# Engineering an antibody Fv against a Brevibacillus YolD-like protein

The target is a YolD-like protein from Brevibacillus.

Target sequence: MAKKIDDLFGSMRMILPEYKAEIQRMSADRDLEPRPNVDEADFDEACFRIYDSTQYDYAITVKWFREMRRGLGVFETDWGVVKEIDAVRKRFKLVSDWDAKWIRIEDVVSVTK

Starting Fv, numbered sequentially along each chain: VH: QVQLVQSGAEVKKPGSSVKVSCKASGGTINDTRVSWVRQAPGQGLEWMGWIFAIIGLANYAQKFQGRVIITADESSNTAYMELNSLKSEDTAVYYCAKAEYEQVLVNGKLEYLTDAIWGQGTMVTVSS VL: DIVLTQTPLSLPVSLGDQASISCRSSQSHVDYYGNYRFHWYLQKPGQSPKLLIYKASNRASGVPDRFSGSGSGTDFTLKISRVEAEDLGVYFCSQIDESYQTTFGAGTKLELK

This is the structural model for those sequences.
């Protein structure tokens, strides 16, 4: 179906349970975004703030792209202190009271304090 | 106003290595990417790679992968480019260059004024 | 790999002429803000290159307004409205990909007739 029609869906609109999961997968696929081409100055600023967090142990908010298909994915946001930078694997470790995760430096979109 | 001053000219034999330095003054070497670009006599510009020293991140052109090592030393405010297994076609002037950004407000929005600061160049001659 | 094709390779002019230099890329690289990752440099005889135009159309600090950059997609142009003696030298275009790797064009030599 190329176009949603309100009356098609308005009366419990003939959406049978067995089709609901397929409609939800189609909606999730439409939410995927292309990989952002991050501005050079923003990339340099983000790298500096990642480093600065390791030096002064203050928390930062990191927005990054999580690739799910080739060139397509979702944006993620998390908060924490950078505890480690792994230059060989080009990633950094973001740590909060409830989570620790590695984020690829090349996937970073922005960093805010 | 950042300035980049490079080490002096070198004459090298084939098979040897060269390490060119690039010292910053009036700013720091490690807060943006520092690139290395070479120019063979009478030829165009050829990008070799960059380093972002404070995070230890380096990126190399495929042509030079395995032969070039770009490093930086925060204490001396100096970046380095080392090229190994030299050949006569590596005869060139080698430049370091650093991106500089200044955030400004333009109509209430933050934008980056961009500049690039280049070293004076280092001639490396490879001859038997 | 990006391929940048500059034309012409040599551009003889008289002082006061209008000059136009073209650069065509095999790829389009547009950042998150819609700006092209495309720059112009001038290398005067015996000197290091200097940034002239960044993001296709923005003059770097101290660059006279007789220089203008334009273009979109894969086709870019540098124009000099009235050539002066200090404008002589070699002009290089450059483009930066999504991994922040740089390619330079072969150069255009602006020289007196």
């Amino acid at each position: 179906m190329a176009k949603k029609i309100d009356d098609l869906f308005g009366s419990m609109r003939m959406i049978l349970p067995e089709y609901k999961a397929e409609i939800q997968r189609m909606s999730a696929d439409r939410d995927l975004e292309p990989r952002p081409n991050v501005d050079e100055a923003d990339f340099d600023e983000a790298c500096f703030r990642i480093y600065d967090s390791t030096q002064y142990d203050y928390a930062i908010t990191v927005k990054w792209f999580r690739e799910m298909r080739r060139g397509l994915g979702v944006f993620e946001t998390d908060w924490g202190v950078v505890k480690e930078i792994d230059a060989v694997r080009k990633r950094f470790k973001l740590v909060s009271d409830w989570d620790a995760k590695w984020i690829r430096i090349e996937d970073v979109v922005s960093v805010t304090k | 106003q950042v300035q980049l001053v490079q080490s002096g000219a070198e004459v090298k034999k084939p098979g040897s290595s060269v390490k060119v330095s690039c010292k910053a003054s009036g700013g720091t070497i490690n807060d943006t990417r520092v690139s290395w670009v070479r120019q063979a006599p009478g030829q165009g510009l050829e990008w070799m790679g960059w380093i972002f020293a404070i995070i230890g991140l380096a990126n190399y052109a495929q042509k030079f992968q395995g032969r070039v090592i770009i490093t930086a030393d925060e204490s001396s405010n100096t970046a380095y480019m080392e090229l190994n297994s030299l050949k006569s076609e590596d005869t060139a002037v080698y430049y370091c260059a650093k991106a500089e950004y200044e955030q400004v407000l333009v109509n209430g929005k933050l934008e980056y004024l961009t500049d690039a600061i280049w070293g004076q160049g280092t001639m490396v001659t490879v001859s038997s | 790999d990006i391929v940048l094709t500059q034309t012409p390779l040599s551009l003889p002019v008289s002082l006061g002429d209008q000059a136009s230099i073209s650069c065509r890329s095999s790829q389009s690289h547009v950042d998150y803000y819609g700006n092209y990752r495309f720059h112009w440099y001038l290398q005067k005889p015996g000197q290091s290159p200097k940034l002239l135009i960044y993001k296709a159309s923005n003059r770097a600090s101290g660059v006279p307004d007789r220089f203008s950059g334009s273009g979109s997609g894969t086709d870019f142009t540098l124009k000099i409205s009235r050539v002066e003696a200090e404008d002589l030298g070699v002009y290089f275009c450059s483009q930066i990909d999504e991994s922040y790797q740089t390619t330079f064009g072969a150069g255009t030599k602006l020289e007196l007739k």

All structures and binding effects described here are computed rather than measured.

## The heavy-chain loops and the target helix

The first variant combines heavy-chain A99I/Y101D with light-chain R37W. Heavy-chain A99 has no stable target contact and Y101 grazes target A41 and D44, while light-chain R37 hydrogen-bonds to target N37 and the backbone of V38. The variant scores far below the starting design, which remains the working design. No reliable complex is predicted. Losing the arginine's hydrogen bonds or placing an acid near target D44 could each be responsible.

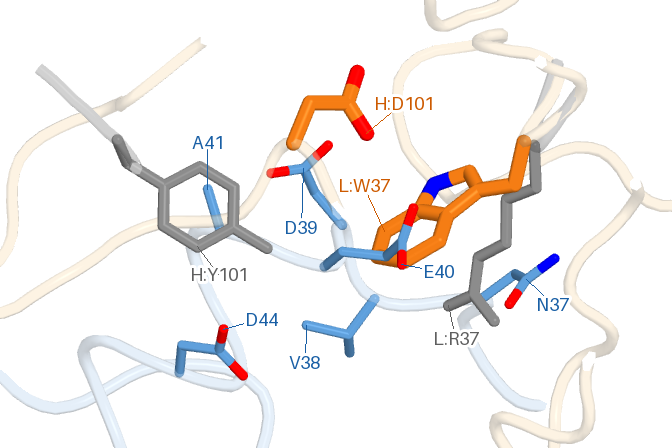
Light-chain R37W and heavy-chain Y101D, overlaid on the earlier pose near target N37, V38, A41 and D44, with old side chains gray, new ones orange and target residues blue. Here and below, any dashes link polar atoms that lie close in one sampled model; the text goes by what most predictions agree on, which may be fewer bonds.

Heavy-chain Y101N alone replaces the ring that skims target A41 and D44 with a small amide. It scores far below the working design, and its binding geometry is uncertain. So faint a contact hardly explains the loss; the tyrosine may instead support the shape of CDR-H3.

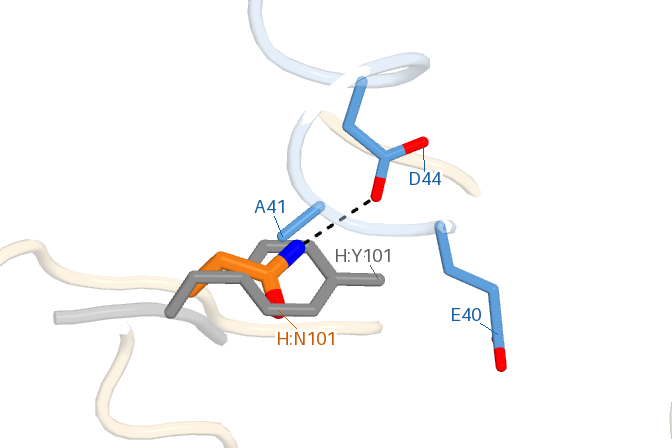
Heavy-chain Y101N beside target E40, A41 and D44.

Heavy-chain F52Y adds a hydroxyl to a CDR-H2 ring that rests against target D44 and C47. The substitution is predicted to weaken binding sharply, leaving no dependable model of the complex. The site plausibly lacks room or a hydrogen-bond partner for the hydroxyl.

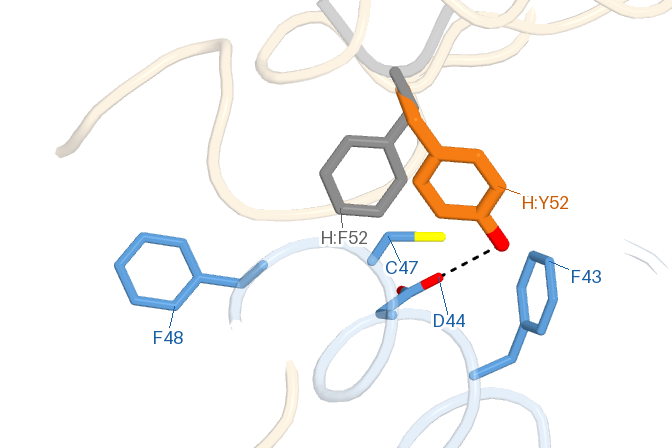
Heavy-chain F52Y with target F43, D44, C47 and F48.

Heavy-chain Y101P puts proline in place of the tyrosine bordering target A41 and D44. This variant scores below the working design. The proline makes no lasting target contact, and heavy-chain R33 stops packing against target D44. That two very different replacements both lose ground fits a structural role for the tyrosine.

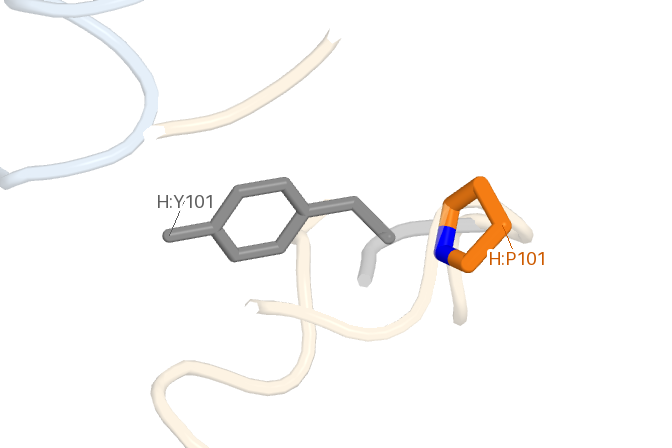
Heavy-chain Y101P, with the earlier binder overlaid on the new pose.

Heavy-chain D31F/I54F/L57H introduces three rings across CDR-H1 and CDR-H2. Originally, D31 brushes target F48, I54 lies against target F48 and Y51, and L57 meets target F43 and K90. Predicted binding weakens greatly, and the variant cannot be placed reliably on the target. Crowding is possible, but no single substitution can be blamed.

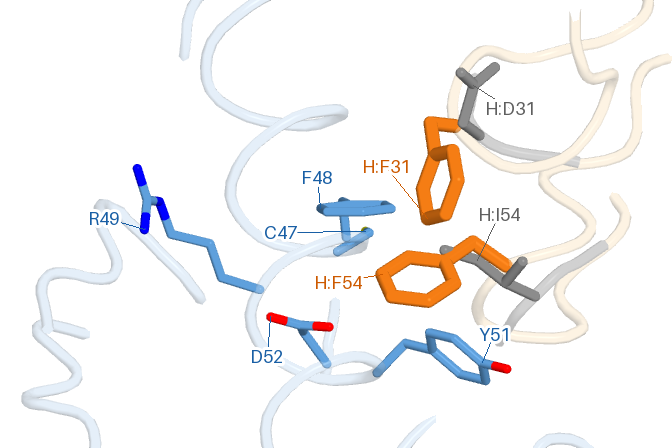
Heavy-chain I54F and D31F, overlaid on the earlier pose near target F48, Y51 and D52.

## Around target E40, D44 and E45

Heavy-chain A99R replaces an alanine at the base of CDR-H3, without regular target contact, with a long, positively charged side chain. It scores above the starting sequence and becomes the working design. The arginine only just reaches target E40, and heavy-chain R33 loses its packing on target D44. These contacts do not explain the gain, although longer-range attraction to the acidic helix might.

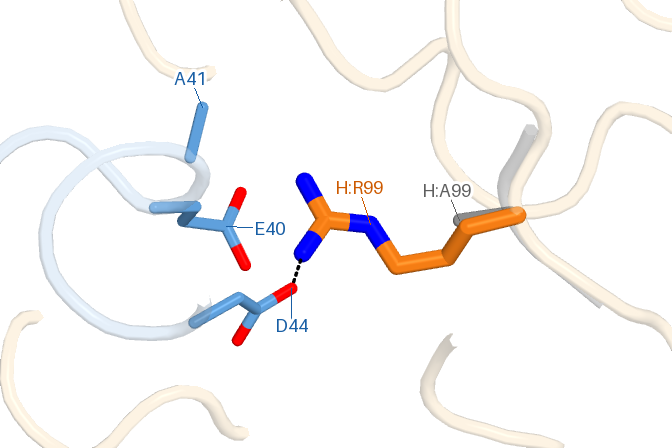
Heavy-chain A99R near target E40, A41 and D44, with the earlier binder overlaid on the new pose.

The next variant joins heavy-chain D31R/I54V to light-chain T102R. Beforehand, heavy-chain D31 skims target F48, I54 contacts target F48 and Y51, and light-chain T102 has no consistent target partner. The combination is predicted to strengthen binding, and all three substitutions are carried forward.

In a shifted pose, heavy-chain R31 forms a salt bridge with target E45 and lies against F48, while light-chain R102 pairs with target E40. The shorter heavy-chain V54 retains only target Y51. Better charge complementarity is a likely explanation, though the individual contributions cannot be separated.

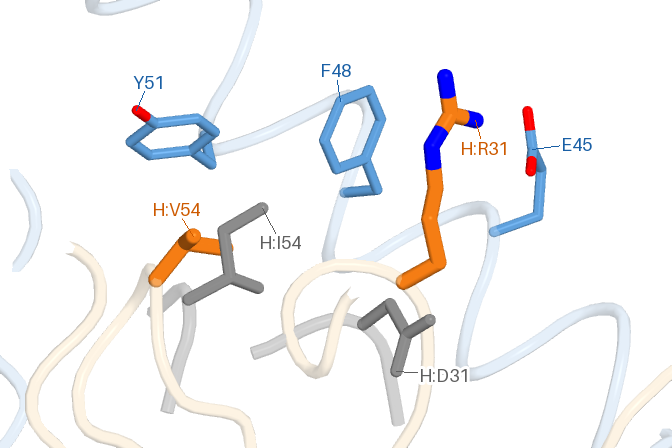
Heavy-chain D31R/I54V with target E45, F48 and Y51.

## The helix face and its flanking loops

Light-chain D97N neutralizes a CDR-L3 aspartate that makes no persistent target contact. The variant scores about level with the working design and is set aside. The asparagine grazes target N37, while the bridge from heavy-chain R31 to target E45 disappears. Removing negative charge is apparently not enough in itself.

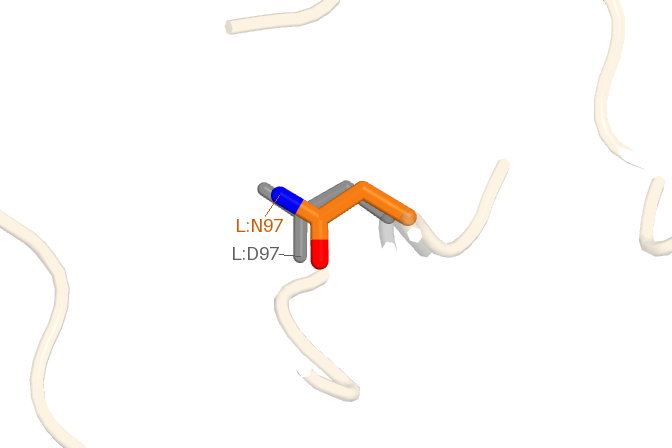
Light-chain D97N in close-up.

Heavy-chain T32H/V54I with light-chain I96T alters three residues that rest on target D44, Y51 and E40, respectively. The result scores far below the working design. Heavy-chain H32 leaves the target, I54 regains target F48, and light-chain T96 still meets target E40. Some packing appears elsewhere, but heavy-chain R31 loses its salt bridge, and heavy-chain R33 and W50 lose target F43. The cost may come from this wider rearrangement, which cannot be traced to one substitution.

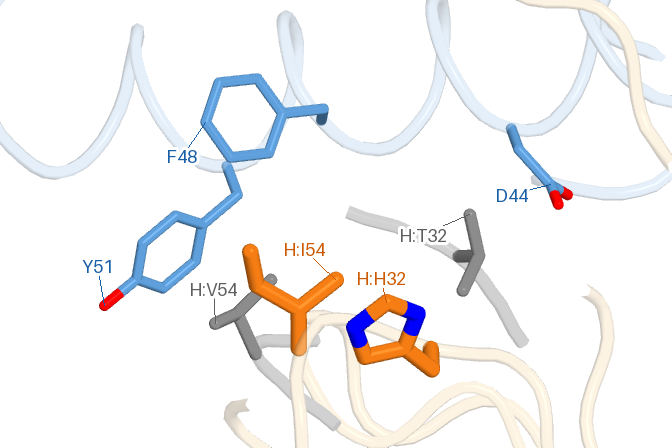
Heavy-chain T32H/V54I with target D44, F48 and Y51.

Another variant combines heavy-chain R31I/E100I with light-chain Y32S. Heavy-chain R31 engages target E45 and F48, whereas E100 has no stable contact. Light-chain Y32 shares a backbone hydrogen bond with target N37, hydrogen-bonds to K63 and lies against V109. Together the substitutions are predicted to weaken binding.

Heavy-chain I31 keeps target F48 but cannot form a salt bridge, and I100 gains no partner. Light-chain S32 merely brushes target N37, and other heavy-chain packing on target F43 and F48 is lost. Both the missing charge and the missing ring could contribute.

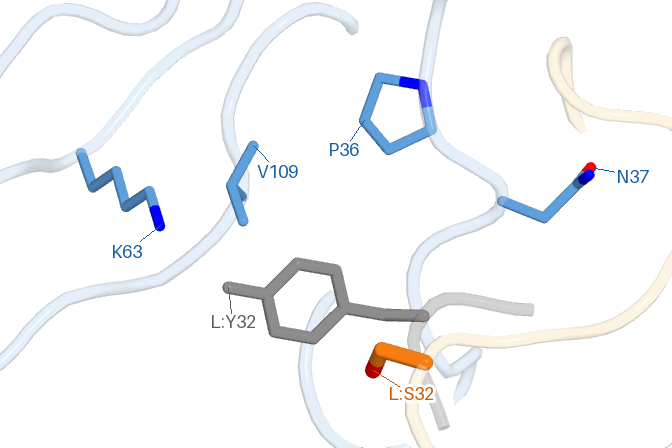
Light-chain Y32S with target P36, N37, K63 and V109.

Heavy-chain G56D adds an acidic side chain where a CDR-H2 glycine lightly touches target A87. Predicted binding is essentially unchanged, so the glycine stays. The aspartate settles against target A87, but heavy-chain R31 loses its bridge to target E45, and the two effects may cancel.

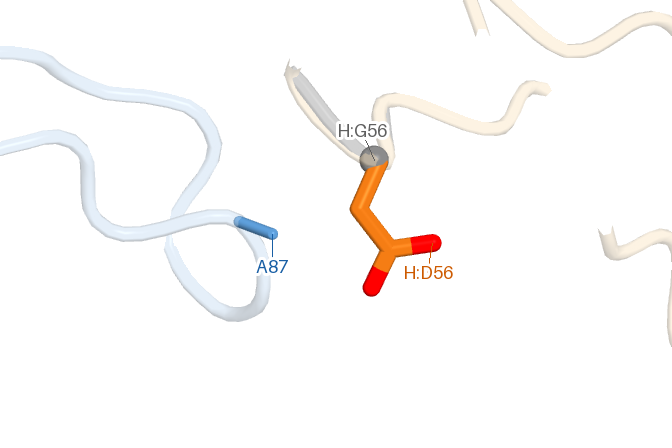
Heavy-chain G56D beside target A87.

## The base of CDR-H3 and the CDR-L1 loop

Heavy-chain D115L exchanges an aspartate with no sustained target contact for a hydrophobic residue. It scores above the working design and is adopted. The leucine makes no sustained contact either, so the effect seems indirect: it may ease repulsion from the acidic target or alter how CDR-H3 sits.

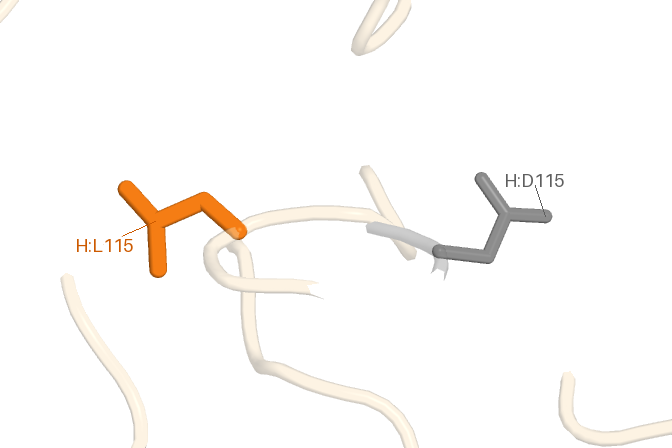
Heavy-chain D115L, with the earlier binder overlaid on the new pose.

Heavy-chain R99K keeps the charge of an arginine that by now lies against target A41 and forms a salt bridge with D44. The variant scores below the working design. Lysine still pairs with target D44, but target E40 loses both its hydrogen bond to heavy-chain T114 and its bridge to light-chain R102. Arginine's broad guanidinium group may organize this network in a way that charge alone cannot.

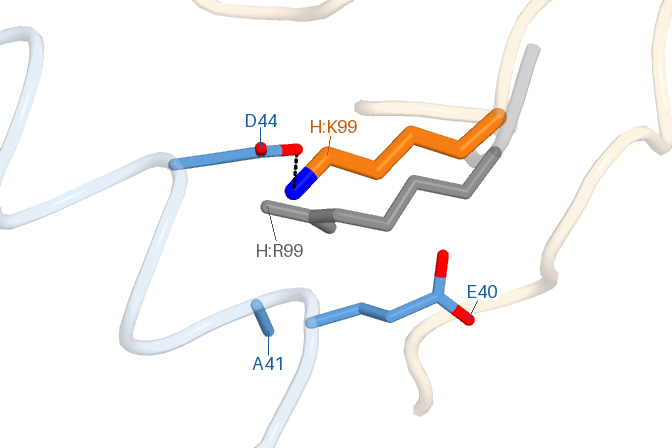
Heavy-chain R99K with target E40, A41 and D44.

Light-chain Y36R places a positive charge at a CDR-L1 position lacking a steady target partner. It scores about the same as the working design and is not kept. The arginine only skims target N37, while contacts elsewhere are both gained and lost. It forms no salt bridge with the target, which may explain why the charge adds little.

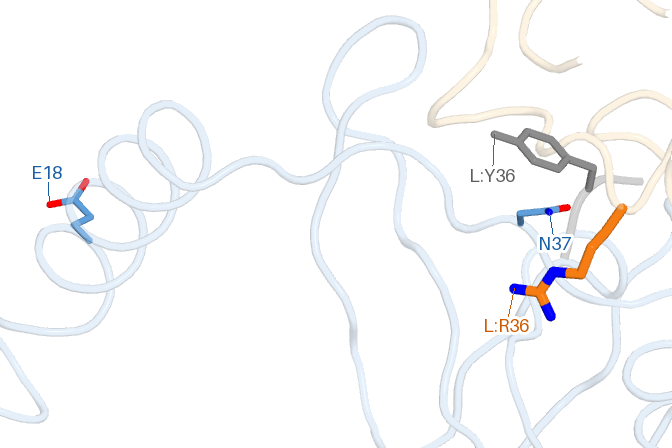
Light-chain Y36R with target E18 and N37.

## The assembled interface

The best design carries heavy-chain D31R/I54V/A99R/D115L and light-chain T102R. It scores far above the start, with a confidently predicted interface.

Final sequence: VH: QVQLVQSGAEVKKPGSSVKVSCKASGGTINRTRVSWVRQAPGQGLEWMGWIFAVIGLANYAQKFQGRVIITADESSNTAYMELNSLKSEDTAVYYCAKREYEQVLVNGKLEYLTLAIWGQGTMVTVSS VL: DIVLTQTPLSLPVSLGDQASISCRSSQSHVDYYGNYRFHWYLQKPGQSPKLLIYKASNRASGVPDRFSGSGSGTDFTLKISRVEAEDLGVYFCSQIDESYQRTFGAGTKLELK

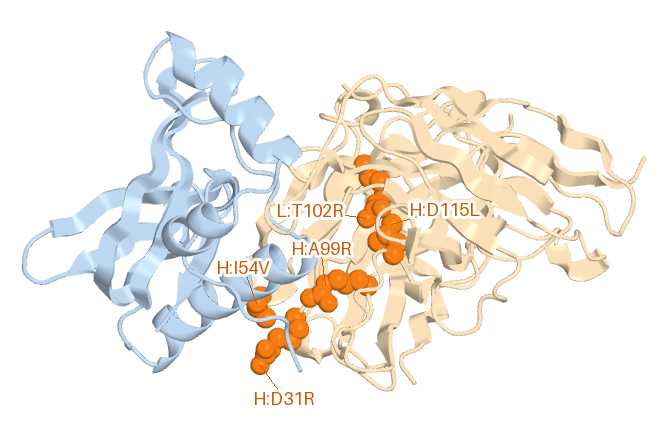
The final complex, with the target pale blue, the binder pale orange and side chains that differ from the start as orange spheres.

The predictions favor positive side chains placed where they can pair with the target's acids. Heavy-chain R31 meets target E45, heavy-chain R33 meets E40 and D44, and heavy-chain R99 meets D44, with arginine preferred to lysine at position 99. Light-chain K55 and R102 pair with target D39 and E40, respectively. Outside the contact surface, leucine is preferred to aspartate at heavy-chain 115.

They also favor a hydrophobic CDR-H2, in which heavy-chain W50, F52, V54, I55 and L57 cover target F43, C47, F48, Y51, I85 and I105. Light-chain Y32, Y33, R37 and Y100 supply packing and hydrogen bonds along target N37 to F43.

The predictions argue against adding a hydroxyl to heavy-chain F52 or replacing heavy-chain Y101, however slight its contact looks. New rings at heavy-chain 31, 32, 54 or 57, and replacement of light-chain Y32, R37 or I96, also warrant caution, although that evidence comes only from combined substitutions.